Side-chain replacements in a minibinder against a Nocardia nova protein

The target was the transglycosylase SLT domain-containing protein of Nocardia nova, or possibly one domain of it.

Target sequence: MVGIVTYLALAGGSMAHAAEGGTDWNGTKSQNHSWMKVSRAELATKTVDRACDELDLGDQCNNLVPLIVNEKSNHPNANGYWAENYFSPWRTRSGTW

Starting minibinder sequence: QVQEFTAPQFLRETLRNLANHPRMVLVLKNAERMEREVAAQVARLKAAGAPADPDRFDDADVAEMRKTVQEMRRVIEEFERKHQ

Here is the predicted structure of the unmutated complex.
Amino acid sequence: MVGIVTYLALAGGSMAHAAEGGTDWNGTKSQNHSWMKVSRAELATKTVDRACDELDLGDQCNNLVPLIVNEKSNHPNANGYWAENYFSPWRTRSGTW
Amino acid sequence: QVQEFTAPQFLRETLRNLANHPRMVLVLKNAERMEREVAAQVARLKAAGAPADPDRFDDADVAEMRKTVQEMRRVIEEFERKHQ
């Protein structure tokens, strides 16, 4: 009778997943970048701007936020969005999950 | 599934779609800061006599970033002239 108790104990499964992100300045050229990711569920309660501000990414939000907003515009039903900004060669990447 | 752009390409694509987003005017500011920070890092490495390392930033990277910043500035100026 393990399954019934297990299901009831885990019913609170939607933990608010705070956005994640960072900036790596001390790595090599291939590692120096800024990044963030944020779920669609989190964006139901806050803007991409607010999510990025909470990560304390400073001016990197100026690139990361529009990347995420653009991904959301193109893929509104995705489960989440991520963005990366590399410093040399200067390039951006973004996608969904 | 993954989109990859150079910085000027990203700026063109996002200006087309997101011109009214509050951070679009600040994208160039971040680009200028990044170029200055990389230039400062290169200057420190040269002053320290650091040996050549293909995985570190160098003068060519700084020059590339300066050209990229110039192109981004032109992209914004052209957009503003067309969409006054």
């Amino acid at each position: 009778m393990v399954g019934i108790v297990t299901y009831l104990a885990l019913a609170g499964g939607s933990m608010a997943h705070a956005a994640e992100g960072g900036t790596d300045w001390n790595g090599t050229k291939s590692q120096n970048h800024s990044w963030m990711k944020v779920s669609r569920a989190e964006l139901a309660t806050k803007t991409v701007d607010r999510a990025c501000d909470e990560l304390d990414l400073g001016d990197q939000c100026n690139n990361l936020v529009p990347l995420i907003v653009n991904e959301k515009s193109n893929h509104p039903n995705a489960n989440g969005y991520w963005a990366e900004n590399y410093f040399s060669p200067w390039r951006t990447r973004s996608g969904t999950w | 599934q993954v989109q990859e752009f150079t910085a000027p390409q990203f700026l063109r694509e996002t200006l087309r779609n997101l011109a009214n987003h509050p951070r679009m005017v600040l994208v160039l500011k971040n680009a200028e800061r990044m170029e200055r920070e990389v230039a400062a890092q290169v200057a420190r490495l040269k002053a320290a006599g650091a040996p050549a390392d293909p995985d570190r930033f160098d003068d060519a990277d700084v020059a590339e970033m300066r050209k990229t910043v110039q192109e981004m500035r032109r992209v914004i100026e052209e957009f503003e002239r067309k969409h006054q």

All structures, and all gains or losses in binding, were computed rather than measured.

1. The first design replaced F with V at position 10, in the binder's first helix, where the ring had rested against target P66, L67 and T92. The replacement was predicted to be damaging, and the starting sequence remained the incumbent, or best design so far. No reliable binding mode emerged; valine was probably too short to reach these residues.

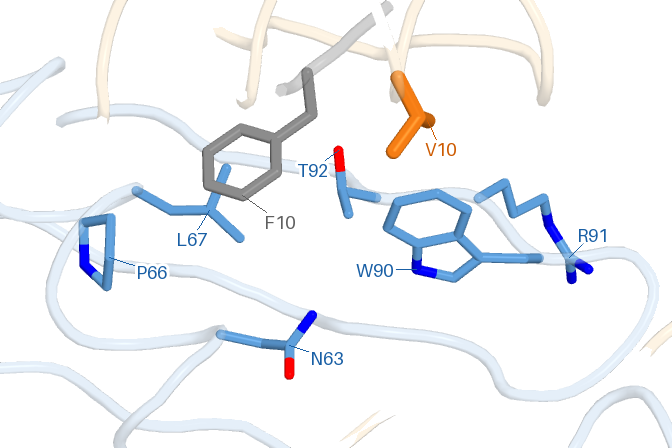
F to V at position 10, with the old side chain gray, the new one orange and target residues, including P66, L67 and T92, blue. Only one of the repeated predictions is pictured each time, with dashes for its possible hydrogen bonds; the text counts only contacts that most of the models share.

2. This design changed the second helix, with L to A at position 18 and R to L at position 23. L18 had touched target P66, V69 and N70, while R23 had formed salt bridges with D49 and D53, hydrogen-bonded to N62 and lain along C61, V65 and P66. Predicted binding was reduced. The complex could not be modelled with confidence, and either the smaller side chain or the lost charge could have been responsible.

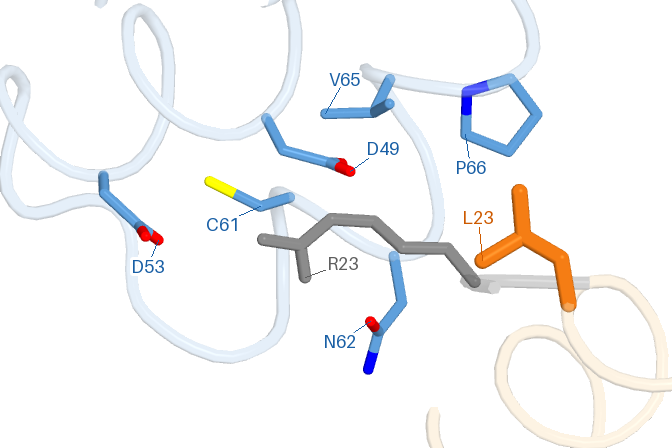
R to L at position 23, with target D49, D53, N62 and P66.

3. P to I at position 54 altered a binder loop residue that only grazed target K29. The replacement was predicted to be neutral and was not kept. I54 made a backbone hydrogen bond to K29, but gains and losses elsewhere may have evened out the result.

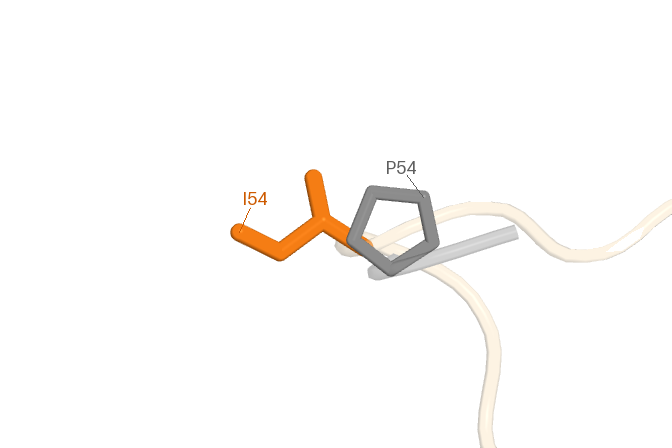
P to I at position 54, with no target residue near enough to draw.

4. E to Q at position 4 was paired with F to I at position 10. E4, in the binder's strand, had formed a salt bridge with target R91 and touched R93; F10 had met P66, L67 and T92. The pair was computed to be highly unfavorable. The binder's placement became uncertain, perhaps because a charge pair and a large hydrophobic contact were removed together.

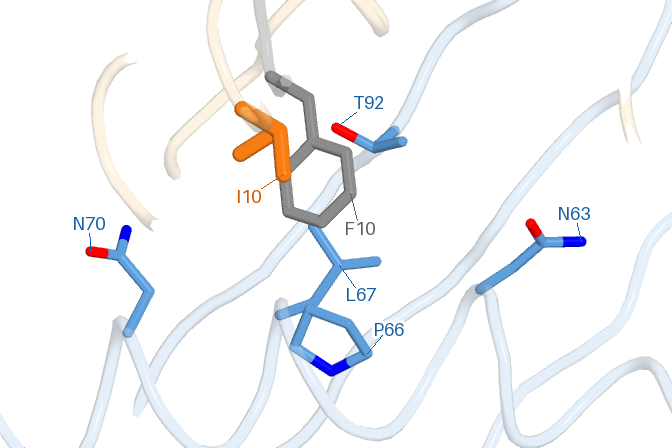
F to I at position 10, with target P66, L67 and T92.

5. F to M at position 10 again replaced the ring lying on target P66, L67 and T92. Predicted binding was essentially unchanged, and the incumbent stood. M10 retained L67 and T92, while binder T14 picked up P66. A long, flexible hydrophobic chain could apparently stand in for the ring where short, branched valine could not.

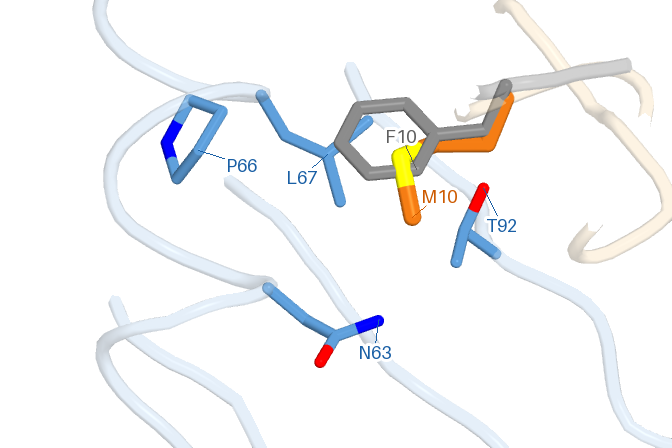
F to M at position 10, with target P66, L67 and T92.

6. The next design combined F to L at position 10 with R to I at position 23, affecting the contacts with target P66, L67 and T92 and the salt bridges to D49 and D53. It was predicted to impair binding. No dependable structure was obtained, and leucine's effect could not be separated from the loss of arginine.

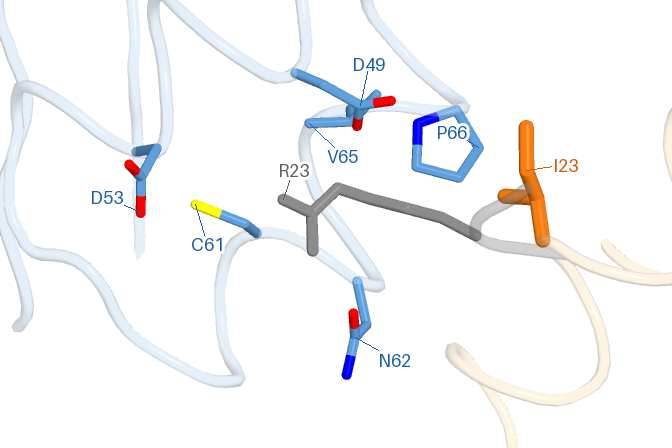
R to I at position 23, with target D49, D53, N62 and P66.

7. A to V at position 7 accompanied D to P at position 61. A7, in the first helix, had sat against target W90; D61, in the third, had formed a salt bridge with K29 and a hydrogen bond with S88. The design was predicted to be severely deleterious. Its orientation was unresolved. Valine may have crowded W90, while proline removed the charge and could have distorted the helix.

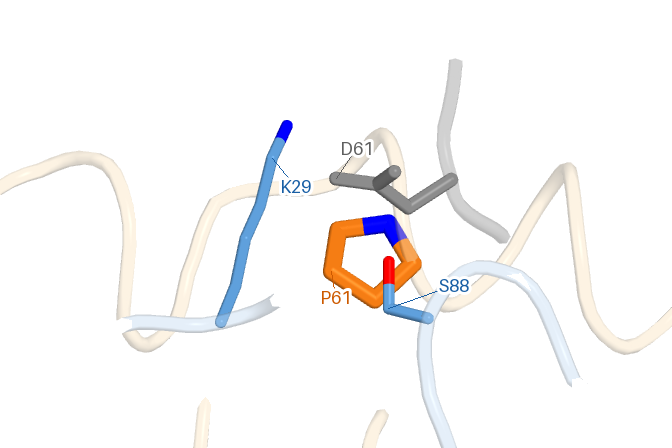
D to P at position 61, with target K29 and S88.

8. E to Q at position 13 was made together with M to R at position 34. E13 had no consistent target contact, whereas M34, in the second helix, had touched target W25, F87 and W90. The design was predicted to be strongly advantageous and became the incumbent. Q13 remained free of steady contacts, and R34 kept W25 and F87 but left W90. Elsewhere, binder V2 gained R93, T14 gained P66 and V27 gained N62, while R23 lost its salt bridge to D53. Arginine can pair its positive charge with aromatic rings, which might have helped, but neither replacement was tested alone.

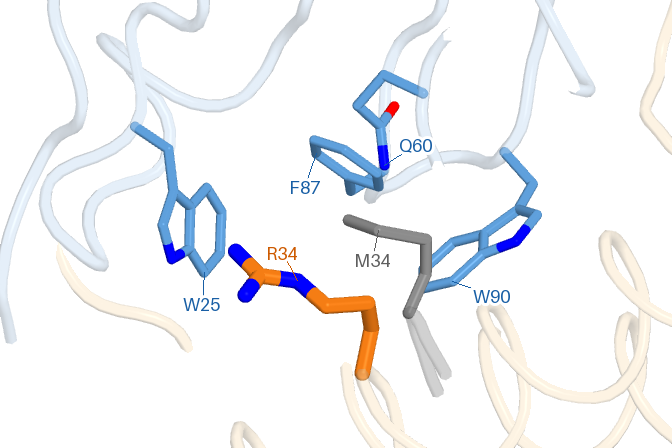
M to R at position 34, with target W25, F87 and W90.

9. L to A at position 26 shortened a second-helix side chain that had leaned on target N62. This was predicted to be tolerated, with no clear gain, so the incumbent was retained. A26 scarcely reached N62, suggesting that the contact had contributed little.

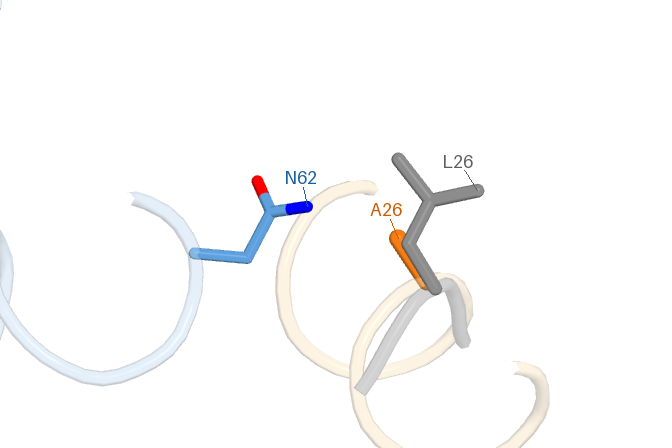
L to A at position 26, with target N62.

10. This design carried Q to L at position 3 and V to L at position 38. The backbone of Q3 had hydrogen-bonded to that of target S94, and V38, in the second helix, had touched W25. Predicted binding was greatly reduced. L3 preserved the backbone bond, but L38 made no steady contact, and binder F10 and V27 both lost N63. A poorer fit at W25 was plausible, although the leucine at position 3 could also have contributed.

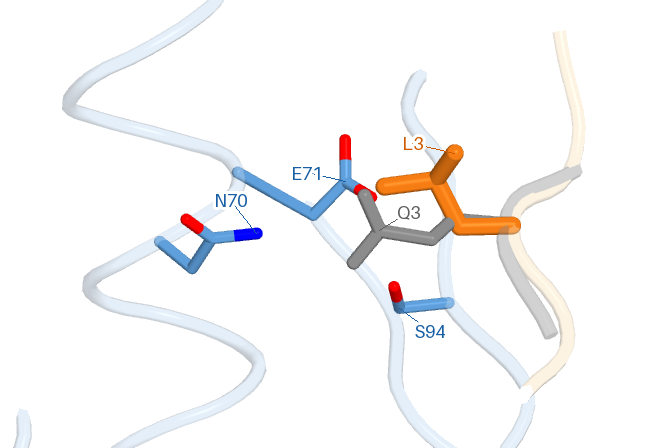
Q to L at position 3, with target N70, E71 and S94.

11. A to S at position 7 added a hydroxyl to a residue that had nestled against target W90 and shared a backbone hydrogen bond with it. The replacement was predicted to be very damaging. The model no longer settled on a binding mode, possibly because a polar group was poorly accommodated so close to the tryptophan.

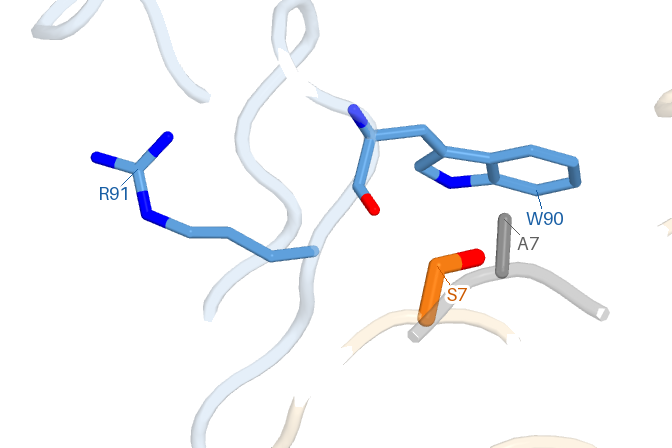
A to S at position 7, with target W90 and R91.

12. R to L at position 23 was now made alone. In the incumbent, R23 had paired with target D49, hydrogen-bonded to N62 and touched V65 and P66. The design was computed to be strongly unfavorable. L23 still touched N62 and P66 but supplied neither polar bond, implying that hydrophobic packing could not substitute for arginine's charge and reach.

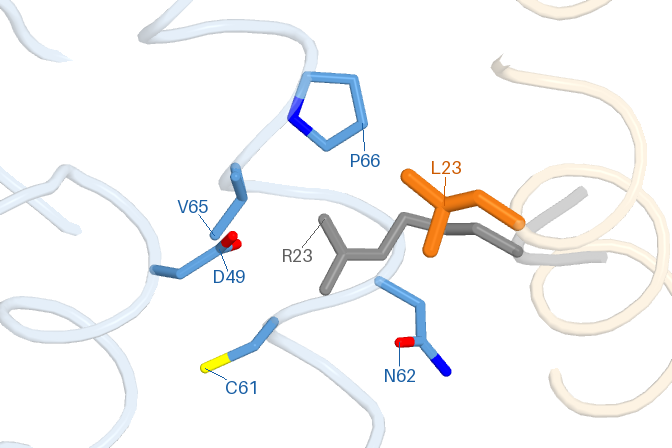
R to L at position 23, with target D49, N62, V65 and P66.

13. E to N at position 4 replaced the glutamate that by then formed salt bridges with both target R91 and R93. This was predicted to impair binding substantially. N4 hydrogen-bonded to R91 and touched R93, while binder F10 lost N63 and T92. A shorter, neutral amide was apparently an inadequate partner for the neighboring arginines.

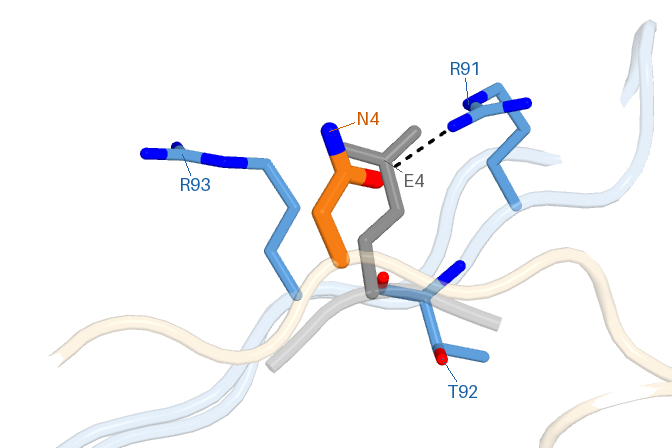
E to N at position 4, with target R91, T92 and R93.

14. N to D at position 30 altered a second-helix residue lying against target D59. Predicted binding was sharply reduced. D30 placed its negative charge close to that of D59, making repulsion the likely cause, since the shape had hardly changed.

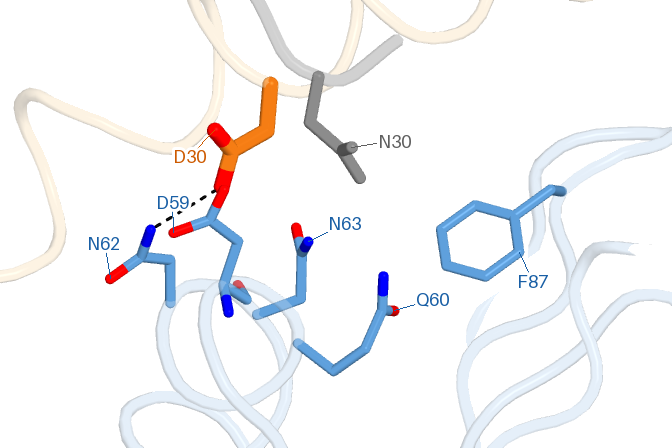
N to D at position 30, with target D59, N62 and N63.

15. V to I at position 38 was combined with T to K at position 68. V38 had contacted target W25, and T68, in the third helix, W90. The pair was predicted to be deleterious. I38 lost steady contact and K68 only brushed W90; hydrogen bonds from binder Q41 to G27 and from binder D55 to S30 also disappeared. The larger side chains may have fitted the tryptophans less well, though their separate effects were unknown.

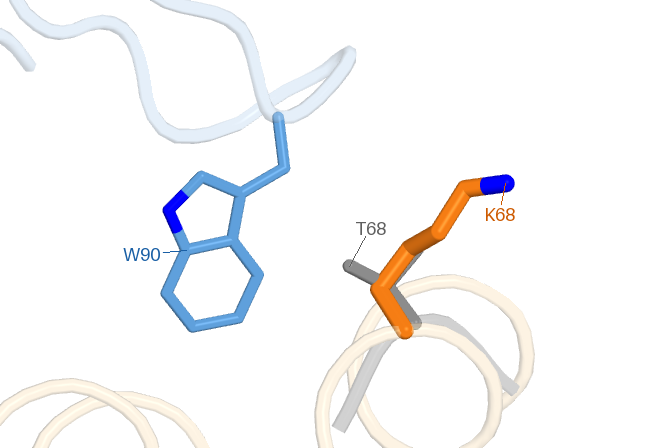
T to K at position 68, with target W90.

16. F to H at position 57 changed a binder loop residue that had been surrounded by target W25, G27, T28, K29 and S88. The replacement was computed to be very unfavorable. H57 made no lasting contact, the binder shifted, and R23 lost its hydrogen bond to target N62. The smaller, more polar ring probably could not anchor the loop.

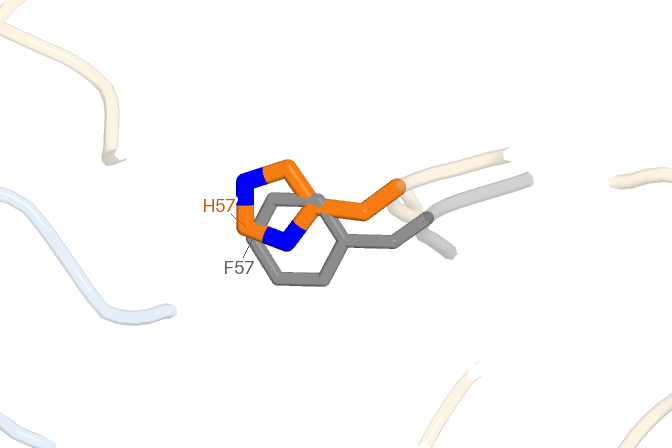
F to H at position 57, with the old binder overlaid on the new pose and no target residue near enough to draw.

17. R to S at position 23 came with E to F at position 64. R23 had engaged target D49, N62, V65 and P66, and E64, in the third helix, had touched P89. The design was predicted to be highly damaging. It yielded no trustworthy arrangement, consistent with a need for arginine at position 23, although F64 might have added to the loss.

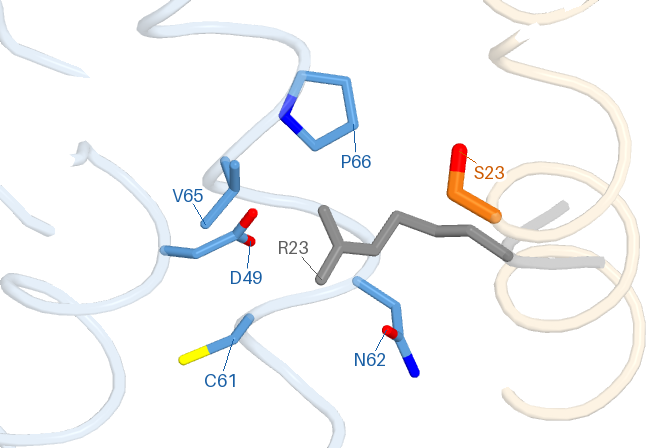
R to S at position 23, with target D49, N62, V65 and P66.

18. F to L at position 5 replaced a strand residue whose backbone had hydrogen-bonded to that of target T92. The replacement was predicted to improve binding, and this design became the incumbent. L5 kept the same bond, so the contacts did not explain the gain.

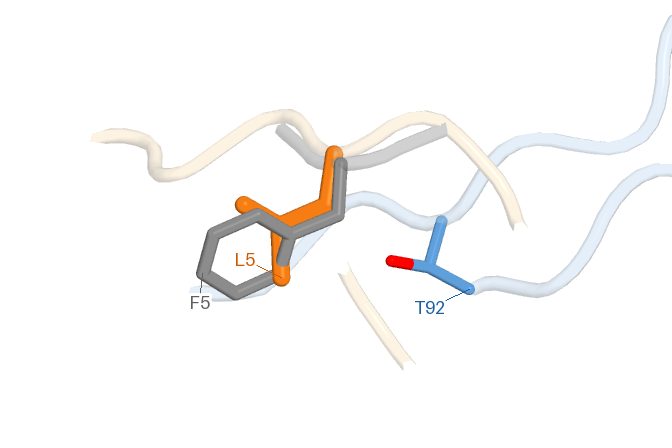
F to L at position 5, with target T92.

The best design overall carried F to L at position 5, E to Q at position 13 and M to R at position 34. Its predicted binding was greatly improved over the start, and its interface was modelled with confidence.

Final sequence: QVQELTAPQFLRQTLRNLANHPRMVLVLKNAERREREVAAQVARLKAAGAPADPDRFDDADVAEMRKTVQEMRRVIEEFERKHQ

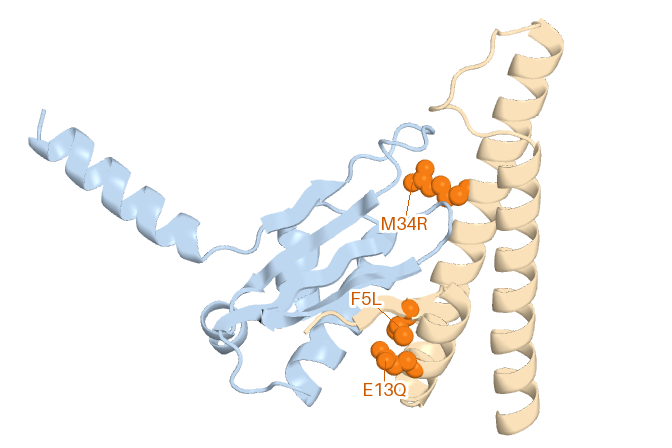
The final complex, with the target pale blue, the binder pale orange and the side chains that differ from the start as orange spheres.

The predictions favored a binder strand paired with target T92 and S94, with leucine preferred to phenylalanine at position 5. They also favored complementary charges: binder E4 beside target R91 and R93, and binder R23 reaching D49 and N62. The nonpolar contacts called for a small alanine at position 7 against W90, phenylalanine or methionine at position 10 against L67 and T92, and phenylalanine at position 57 against the target's W25 to K29 loop. R34, beside W25 and F87, was favored in combination with Q13. Binder V38, D61 and T68 appeared worth retaining, though each was changed only alongside another residue, whereas positions 26 and 54 accepted the replacements tried. The changes to avoid, on these predictions, were removing the charge at position 4 or 23, shortening position 10 to valine, making position 7 or 57 more polar, and placing an acid at position 30 next to target D59.